Scientist: The target is Mediator of RNA polymerase II transcription subunit 15 from Lepeophtheirus salmonis, possibly just one domain: MGGYPDINLGSHKRDDREYIKRRKELRKHVPVLKTYLEEHSYSKNNILHQSLSALYRQLTDNSIRVPMHVLIRGEDLLRRNVLGNMDLKNSIMEVVWRSQEFRLAIAQKIDETMQLYGNSIHKSSKESESFIYKKARNKNEYLESAARILLHLRERSLKNSTLSTSINCNSKLINETKLFPSVP

The starting design is a 72-residue minibinder: MELTPEQRRELIRLLRKVKARKAQGVSPQVEQHLDLLIYLAEFSINRNSFESEETFEKFMEVVRKAARGEDQ

Here is the predicted structure of the unmutated complex.
Amino acid sequence: MGGYPDINLGSHKRDDREYIKRRKELRKHVPVLKTYLEEHSYSKNNILHQSLSALYRQLTDNSIRVPMHVLIRGEDLLRRNVLGNMDLKNSIMEVVWRSQEFRLAIAQKIDETMQLYGNSIHKSSKESESFIYKKARNKNEYLESAARILLHLRERSLKNSTLSTSINCNSKLINETKLFPSVP
Amino acid sequence: MELTPEQRRELIRLLRKVKARKAQGVSPQVEQHLDLLIYLAEFSINRNSFESEETFEKFMEVVRKAARGEDQ
Repeated sequence: MGGYPDINLGSHKRDDREYIKRRKELRKHVPVLKTYLEEHSYSKNNILHQSLSALYRQLTDNSIRVPMHVLIRGEDLLRRNVLGNMDLKNSIMEVVWRSQEFRLAIAQKIDETMQLYGNSIHKSSKESESFIYKKARNKNEYLESAARILLHLRERSLKNSTLSTSINCNSKLINETKLFPSVP
Repeated sequence: MELTPEQRRELIRLLRKVKARKAQGVSPQVEQHLDLLIYLAEFSINRNSFESEETFEKFMEVVRKAARGEDQ
């Protein structure tokens, strides 16, 4: 490309009809983008989620103005990652939630929760993550299982307010089988 | 949060390296990753802001890795 795009572009305000037209067209997809972001709220530290959240703000906040080439990049991200192509969508979702980074973040969250509330589960955080990962058929099943572990740990800790029992609590917490459903 | 002049300069510097690396040719998976970083970086530079210091620090580490070619 020739010269650098002028990022501080007062002059573009007067000749921005194409920007307004493209932004208006992209706003038609805001409901789908919003749904995508809500369905993937567990991954908000993920670069994809952060980038799409920035795009959501760009499309919904009229005070936000970026150079045209930034809008075009946002359009490309929306079309490639959110819109239209089920095969592309499925492929991207499989890469994100199966990545080492994503899995480590889930295991770390389980570990932090165990350190905060105590480990009422027989398994370590790494074993727990591995178990739910191997059983999950898709991202929703994986995250749902992780969320159940986190909620179980917190709820168990609150009921054991005084640590009234030893490490192995004699009161049977029935939900262990729900956290680790039978081997498929 | 608002970017300091130092943070903004460093992000611009890294963005140039990421763009140069993309222009030399990368795999389709790496290209998709770099495109996300470029968009978020450009959006943040133009706004002179980022969501939080914590998320910015994590983002910058990812961009540094990408600029060095360590995101295989």

How does it sit?

Colleague: Mostly on its second helix. Binder L36, Y39 and F43 cover a largely nonpolar stretch of the target, including L48, A54, L55, V66 and L77, while binder D35 and E42 form salt bridges with target R80 and R73. All structures and effects on binding here are a model's predictions, not measurements.

Scientist: What does the replacement L36F do? That leucine rests against target I47, L48 and L77, and its backbone hydrogen-bonds to S51.

Colleague: The design scores far below the start, and no reliable pose emerges. The rigid ring is probably too bulky for the space leucine fills.

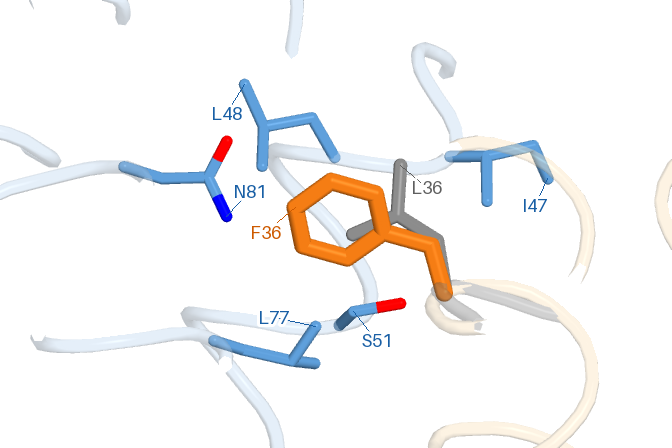
L36F laid onto the earlier pose near target I47, L48, S51 and L77, with the old side chain gray, the new one orange and target residues blue. In every panel, a dashed line is a polar contact in that particular model; only those that persist from model to model count as bonds in the text.

Scientist: And I45L with R47Q? Binder I45 has no stable target contact, and R47 lies against target I64.

Colleague: The pair is predicted to improve binding, giving the best design so far. Q47 keeps the I64 contact and L45 still has no steady partner, while binder F43 gains target R57 and binder N46 gains V66. Shedding a positive charge near target R65 may help, but neither replacement is isolated.

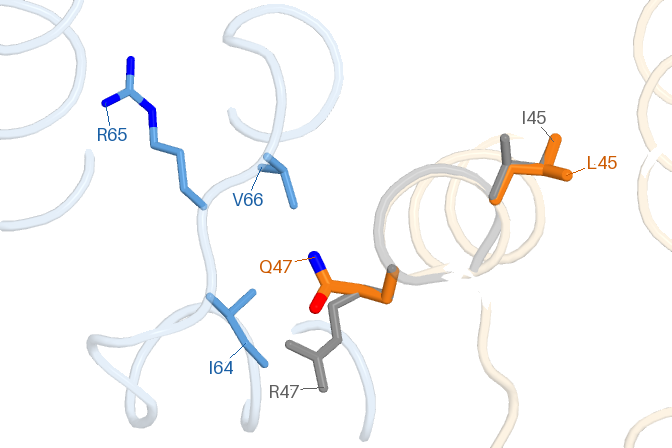
R47Q and I45L, with target I64, R65 and V66.

Scientist: Binder N46 now touches target V66 and P67. What about N46R?

Colleague: It falls far below the best design so far, and the model cannot place it confidently. A long, positive side chain likely suits neither those nonpolar neighbors nor the target's nearby R65.

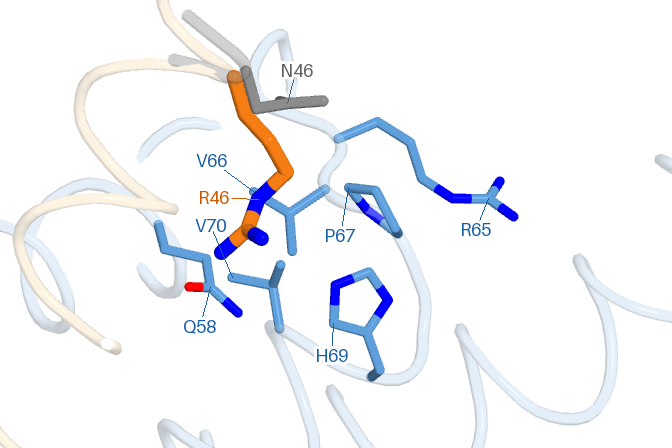
N46R on the earlier pose, with target R65, V66 and P67.

Scientist: And N46V, against the same two residues?

Colleague: It scores about level, so asparagine stays. Valine keeps both contacts, though binder V62 loses target I47. The amide is apparently dispensable here.

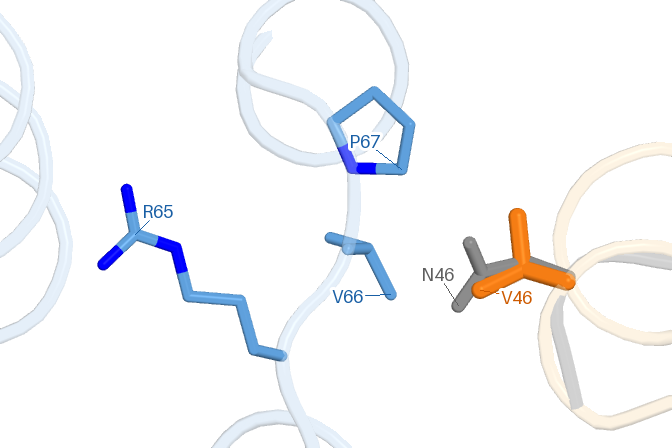
N46V beside target R65, V66 and P67.

Scientist: What of K19I with F43E? Binder K19 sits near the like-charged target R73, and F43 contacts A54, R57, Q58, I64 and V66.

Colleague: Together they are predicted to impair binding severely, leaving no dependable pose. Putting a carboxylate into the ring's largely nonpolar site is the likelier cause, though K19I could contribute.

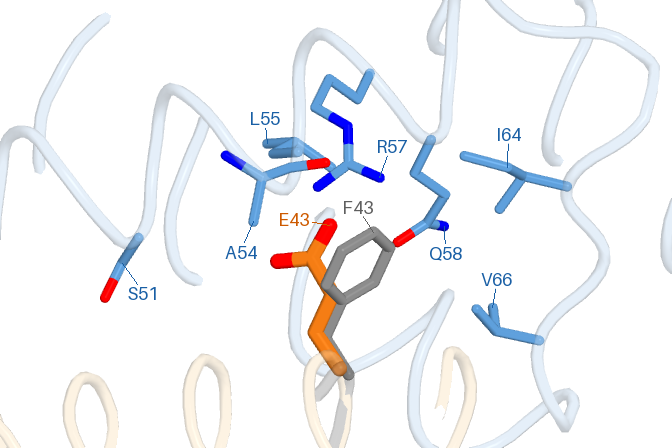
F43E on the earlier pose, among target A54, R57, Q58, I64 and V66.

Scientist: How about Y39R with V62Y? Binder Y39 lies among target S51, A54, L55, V70, R73, G74 and L77, hydrogen-bonding to Q58 and the L55 backbone. Binder V62 touches target I47.

Colleague: This design underperforms badly in silico, with no trustworthy placement. Arginine would push a positive charge into an enclosed site beside target R73, but the larger residue at 62 may also interfere.

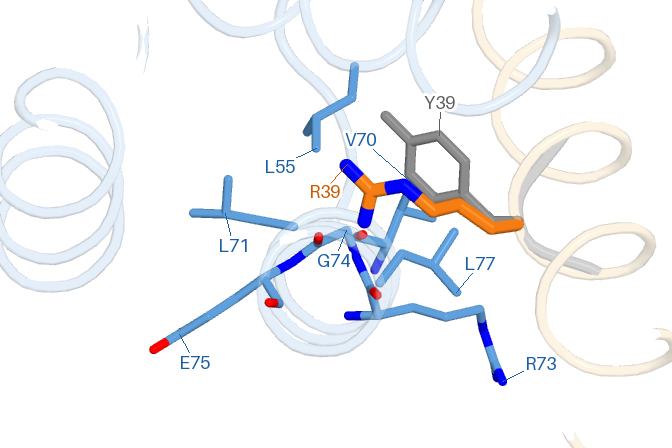
Y39R on the earlier pose, near target L55, V70, R73 and L77.

Scientist: Binder E42 touches target V70 and forms a salt bridge with R73. What does E42I do?

Colleague: It scores far below the best design so far, and its position on the target is uncertain. Isoleucine cannot pair with R73, which suggests the charge matters more than extra nonpolar surface.

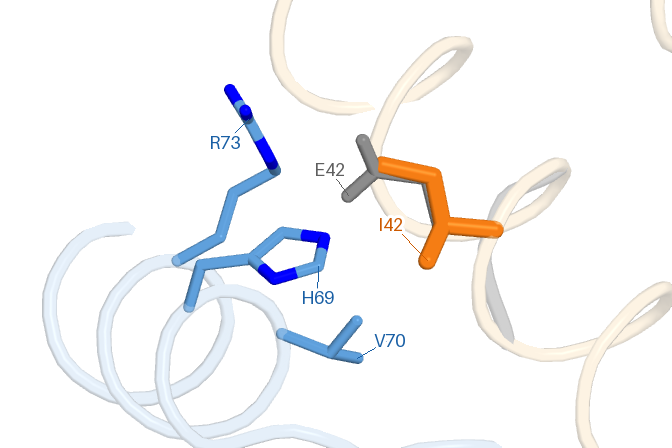
E42I on the earlier pose, with target H69, V70 and R73.

Scientist: And L40F with F43V? Binder L40 meets target Q50, while F43 spans the patch from A54 to V66.

Colleague: A large loss in predicted binding. F40 reaches target I47, Q50 and A54, but V43 only grazes A54, Q58 and V70. Despite some new contacts elsewhere, binder Y39 loses its bond to the L55 backbone and Q47 leaves I64. Valine probably underfills the site, although the two effects cannot be separated.

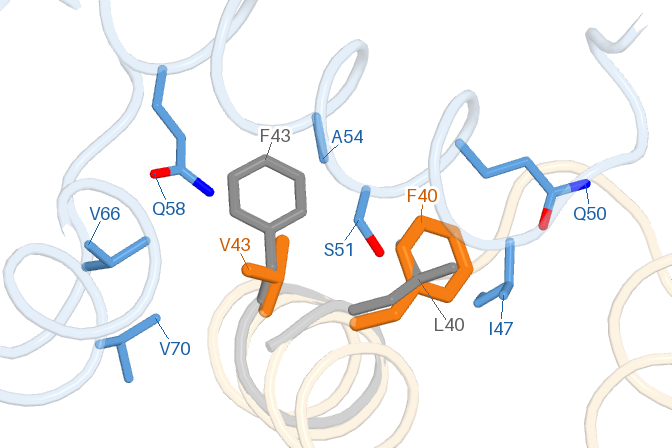
F43V and L40F, with target I47, Q50, A54, Q58 and V70.

Scientist: What about N46Y, where asparagine touches target V66 and P67?

Colleague: It outperforms the best design so far in silico and takes its place. Y46 lies against target P67 and V70, and binder Q47 gains a hydrogen bond to the R65 backbone. An uncharged ring plausibly covers the proline better than a short side chain does.

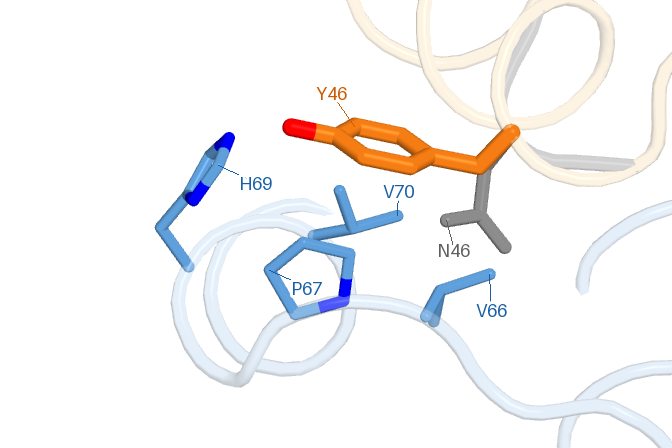
N46Y near target V66, P67 and V70, with the old binder laid onto the new pose.

Scientist: And F43L alone? The ring still contacts target A54, R57, Q58, I64 and V66.

Colleague: That design scores far below its parent. Leucine retains only A54, and the backbone hydrogen bonds that binder Y39 and Q47 made to the target disappear. Being nonpolar seems insufficient here without the ring's size and shape.

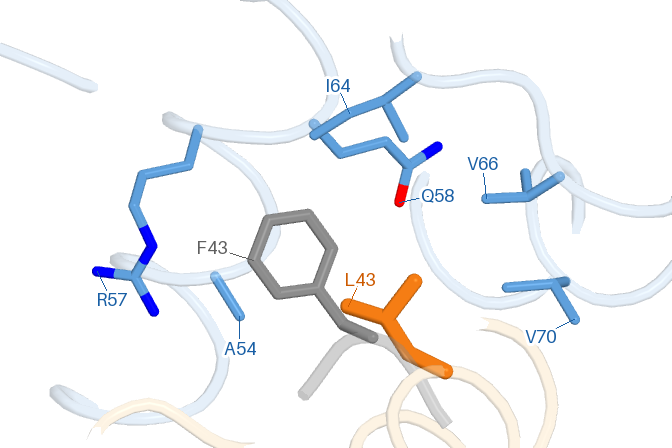
F43L among target A54, R57, Q58, I64 and V66.

Scientist: What do D35L and Q47M do? Binder D35 pairs with target R80 but sits near the like-charged D76. Q47 touches I64 and bonds to the R65 backbone.

Colleague: They are predicted to impair binding. L35 merely leans on R80, and M47 keeps I64 without the hydrogen bond, though binder Y46 now bonds to the R65 backbone. The lost salt bridge may outweigh any relief from D76, but either replacement could be responsible.

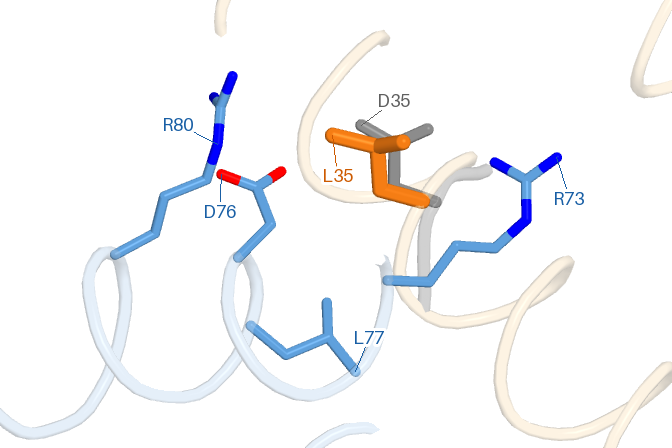
D35L with target R73, D76, L77 and R80.

Scientist: How about Q32N with Y39H? Binder Q32 hydrogen-bonds to target N81, and Y39 fills its pocket while bonding to Q58 and the L55 backbone.

Colleague: This design scores above the best design so far and succeeds it. N32 still bonds to N81. H39 keeps the packing and the Q58 bond, and bonds to target S51 through both that residue's side chain and backbone. Binder D35 adds a salt bridge to R73 and contact with L77, and binder L15 reaches target Y4. The smaller polar ring may let the helix settle more snugly, but the gain belongs to the pair.

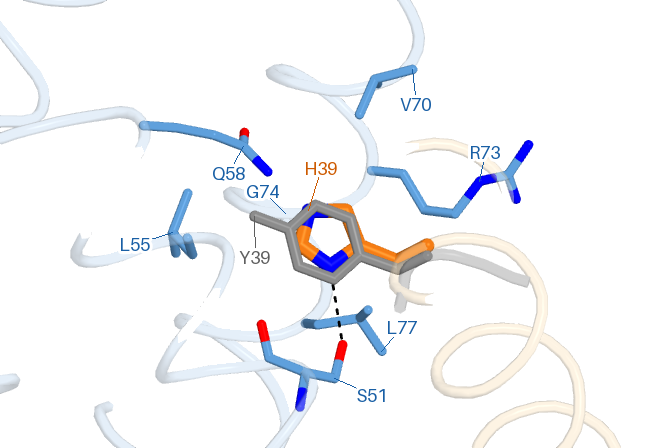
Y39H among target S51, L55, Q58, V70, R73 and L77.

Scientist: And N32D with Y46N? Binder N32 bonds to target N81, and Y46 now rests on target I7 and P67.

Colleague: It underperforms heavily in silico, with no convincing pose. Giving up the ring undoes an earlier gain, yet asparagine was tolerated there before, so the new charge at 32 may share the blame.

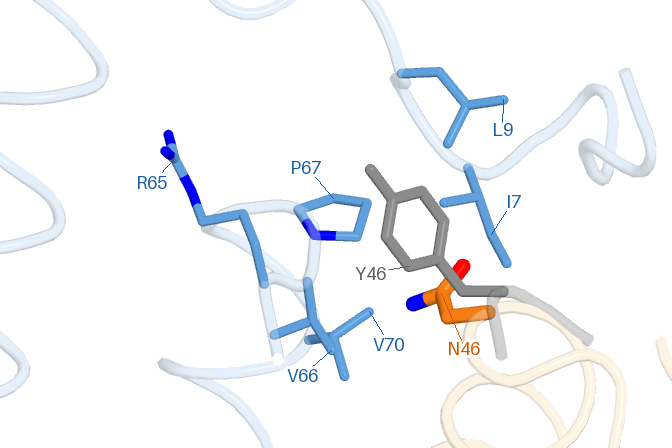
Y46N on the earlier pose, near target I7, V66 and P67.

Scientist: What about D35Y with L36D? Binder D35 bridges to target R73 and R80 and touches L77, while L36 contacts L48, S51 and L77.

Colleague: Predicted binding suffers greatly, and the model finds no settled arrangement. One replacement removes the partner of both arginines, and the other puts a charge among leucines. Either might be enough.

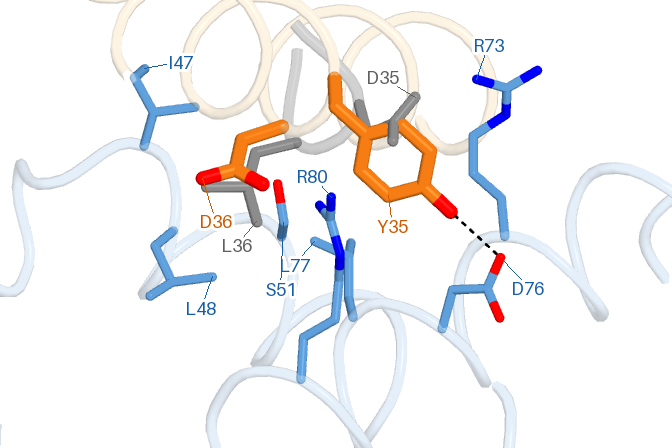
L36D and D35Y, with target L48, S51, R73, L77 and R80.

Scientist: And Y46K, replacing the ring against target I7 and P67?

Colleague: It scores far below the best design so far and cannot be positioned with confidence. As with arginine, a positive charge near target R65 is a plausible problem, compounded here by losing the ring.

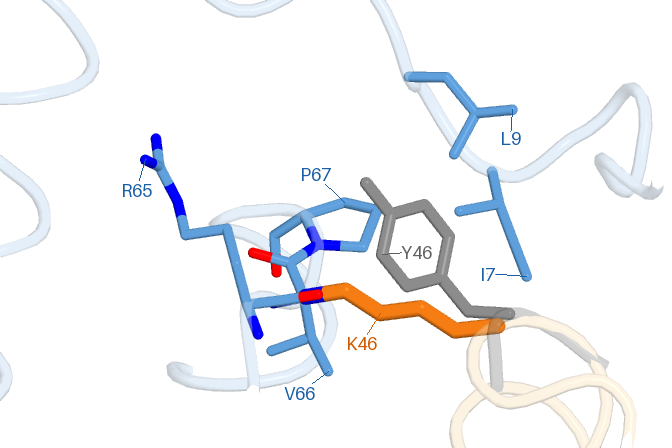
Y46K on the earlier pose, near target I7, R65 and P67.

Scientist: What of N32S with H39F? Binder N32 bonds to target N81, and H39 to S51 and Q58.

Colleague: The pair is predicted to impair binding sharply. S32 only brushes target R80, and F39 keeps most of the packing without the hydrogen bonds. Binder D35 also loses R73 and L77. Those polar links probably help seat the helix, though their shares are unknown.

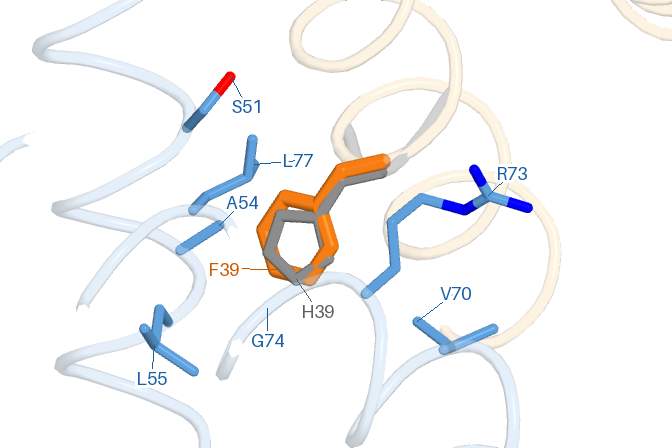
H39F among target S51, L55, V70, R73 and L77.

Scientist: Which design comes out best overall?

Colleague: The one carrying Q32N, Y39H, I45L, N46Y and R47Q. It scores far above the start, with a confidently modelled interface: MELTPEQRRELIRLLRKVKARKAQGVSPQVENHLDLLIHLAEFSLYQNSFESEETFEKFMEVVRKAARGEDQ

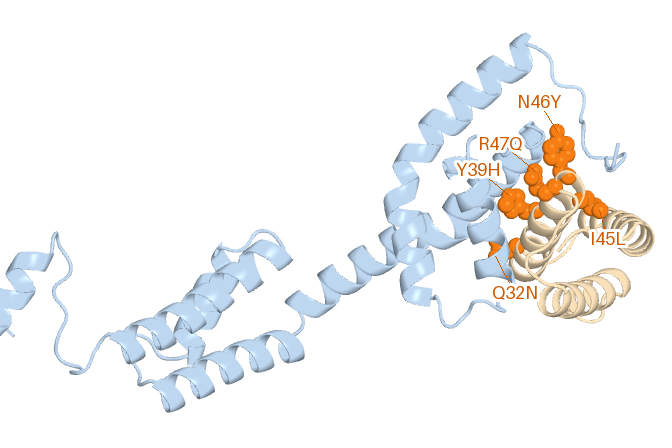
The final complex, with the target pale blue, the binder pale orange and side chains that differ from the start as orange spheres.

Scientist: So what does this target want from a binder?

Colleague: The predictions favor a helix with a closely fitted core: leucine at binder position 36 against target L48 and L77, a hydrogen-bonding ring at 39 reaching S51 and Q58, and phenylalanine at 43 across A54, I64 and V66. Around that core, they favor acids at 35 and 42 for target R73 and R80, and tyrosine at 46 over P67. Neutral amides at 32 and 47 appear to suit N81 and the I64 region, though evidence for these, and for 35 and 39, comes only from paired replacements.

They disfavor a bulky ring at 36, a smaller side chain at 43, a positive charge at 46 and loss of the acid at 42. Charges at 36, 39 or 43 also look best avoided, although each appears only alongside another replacement.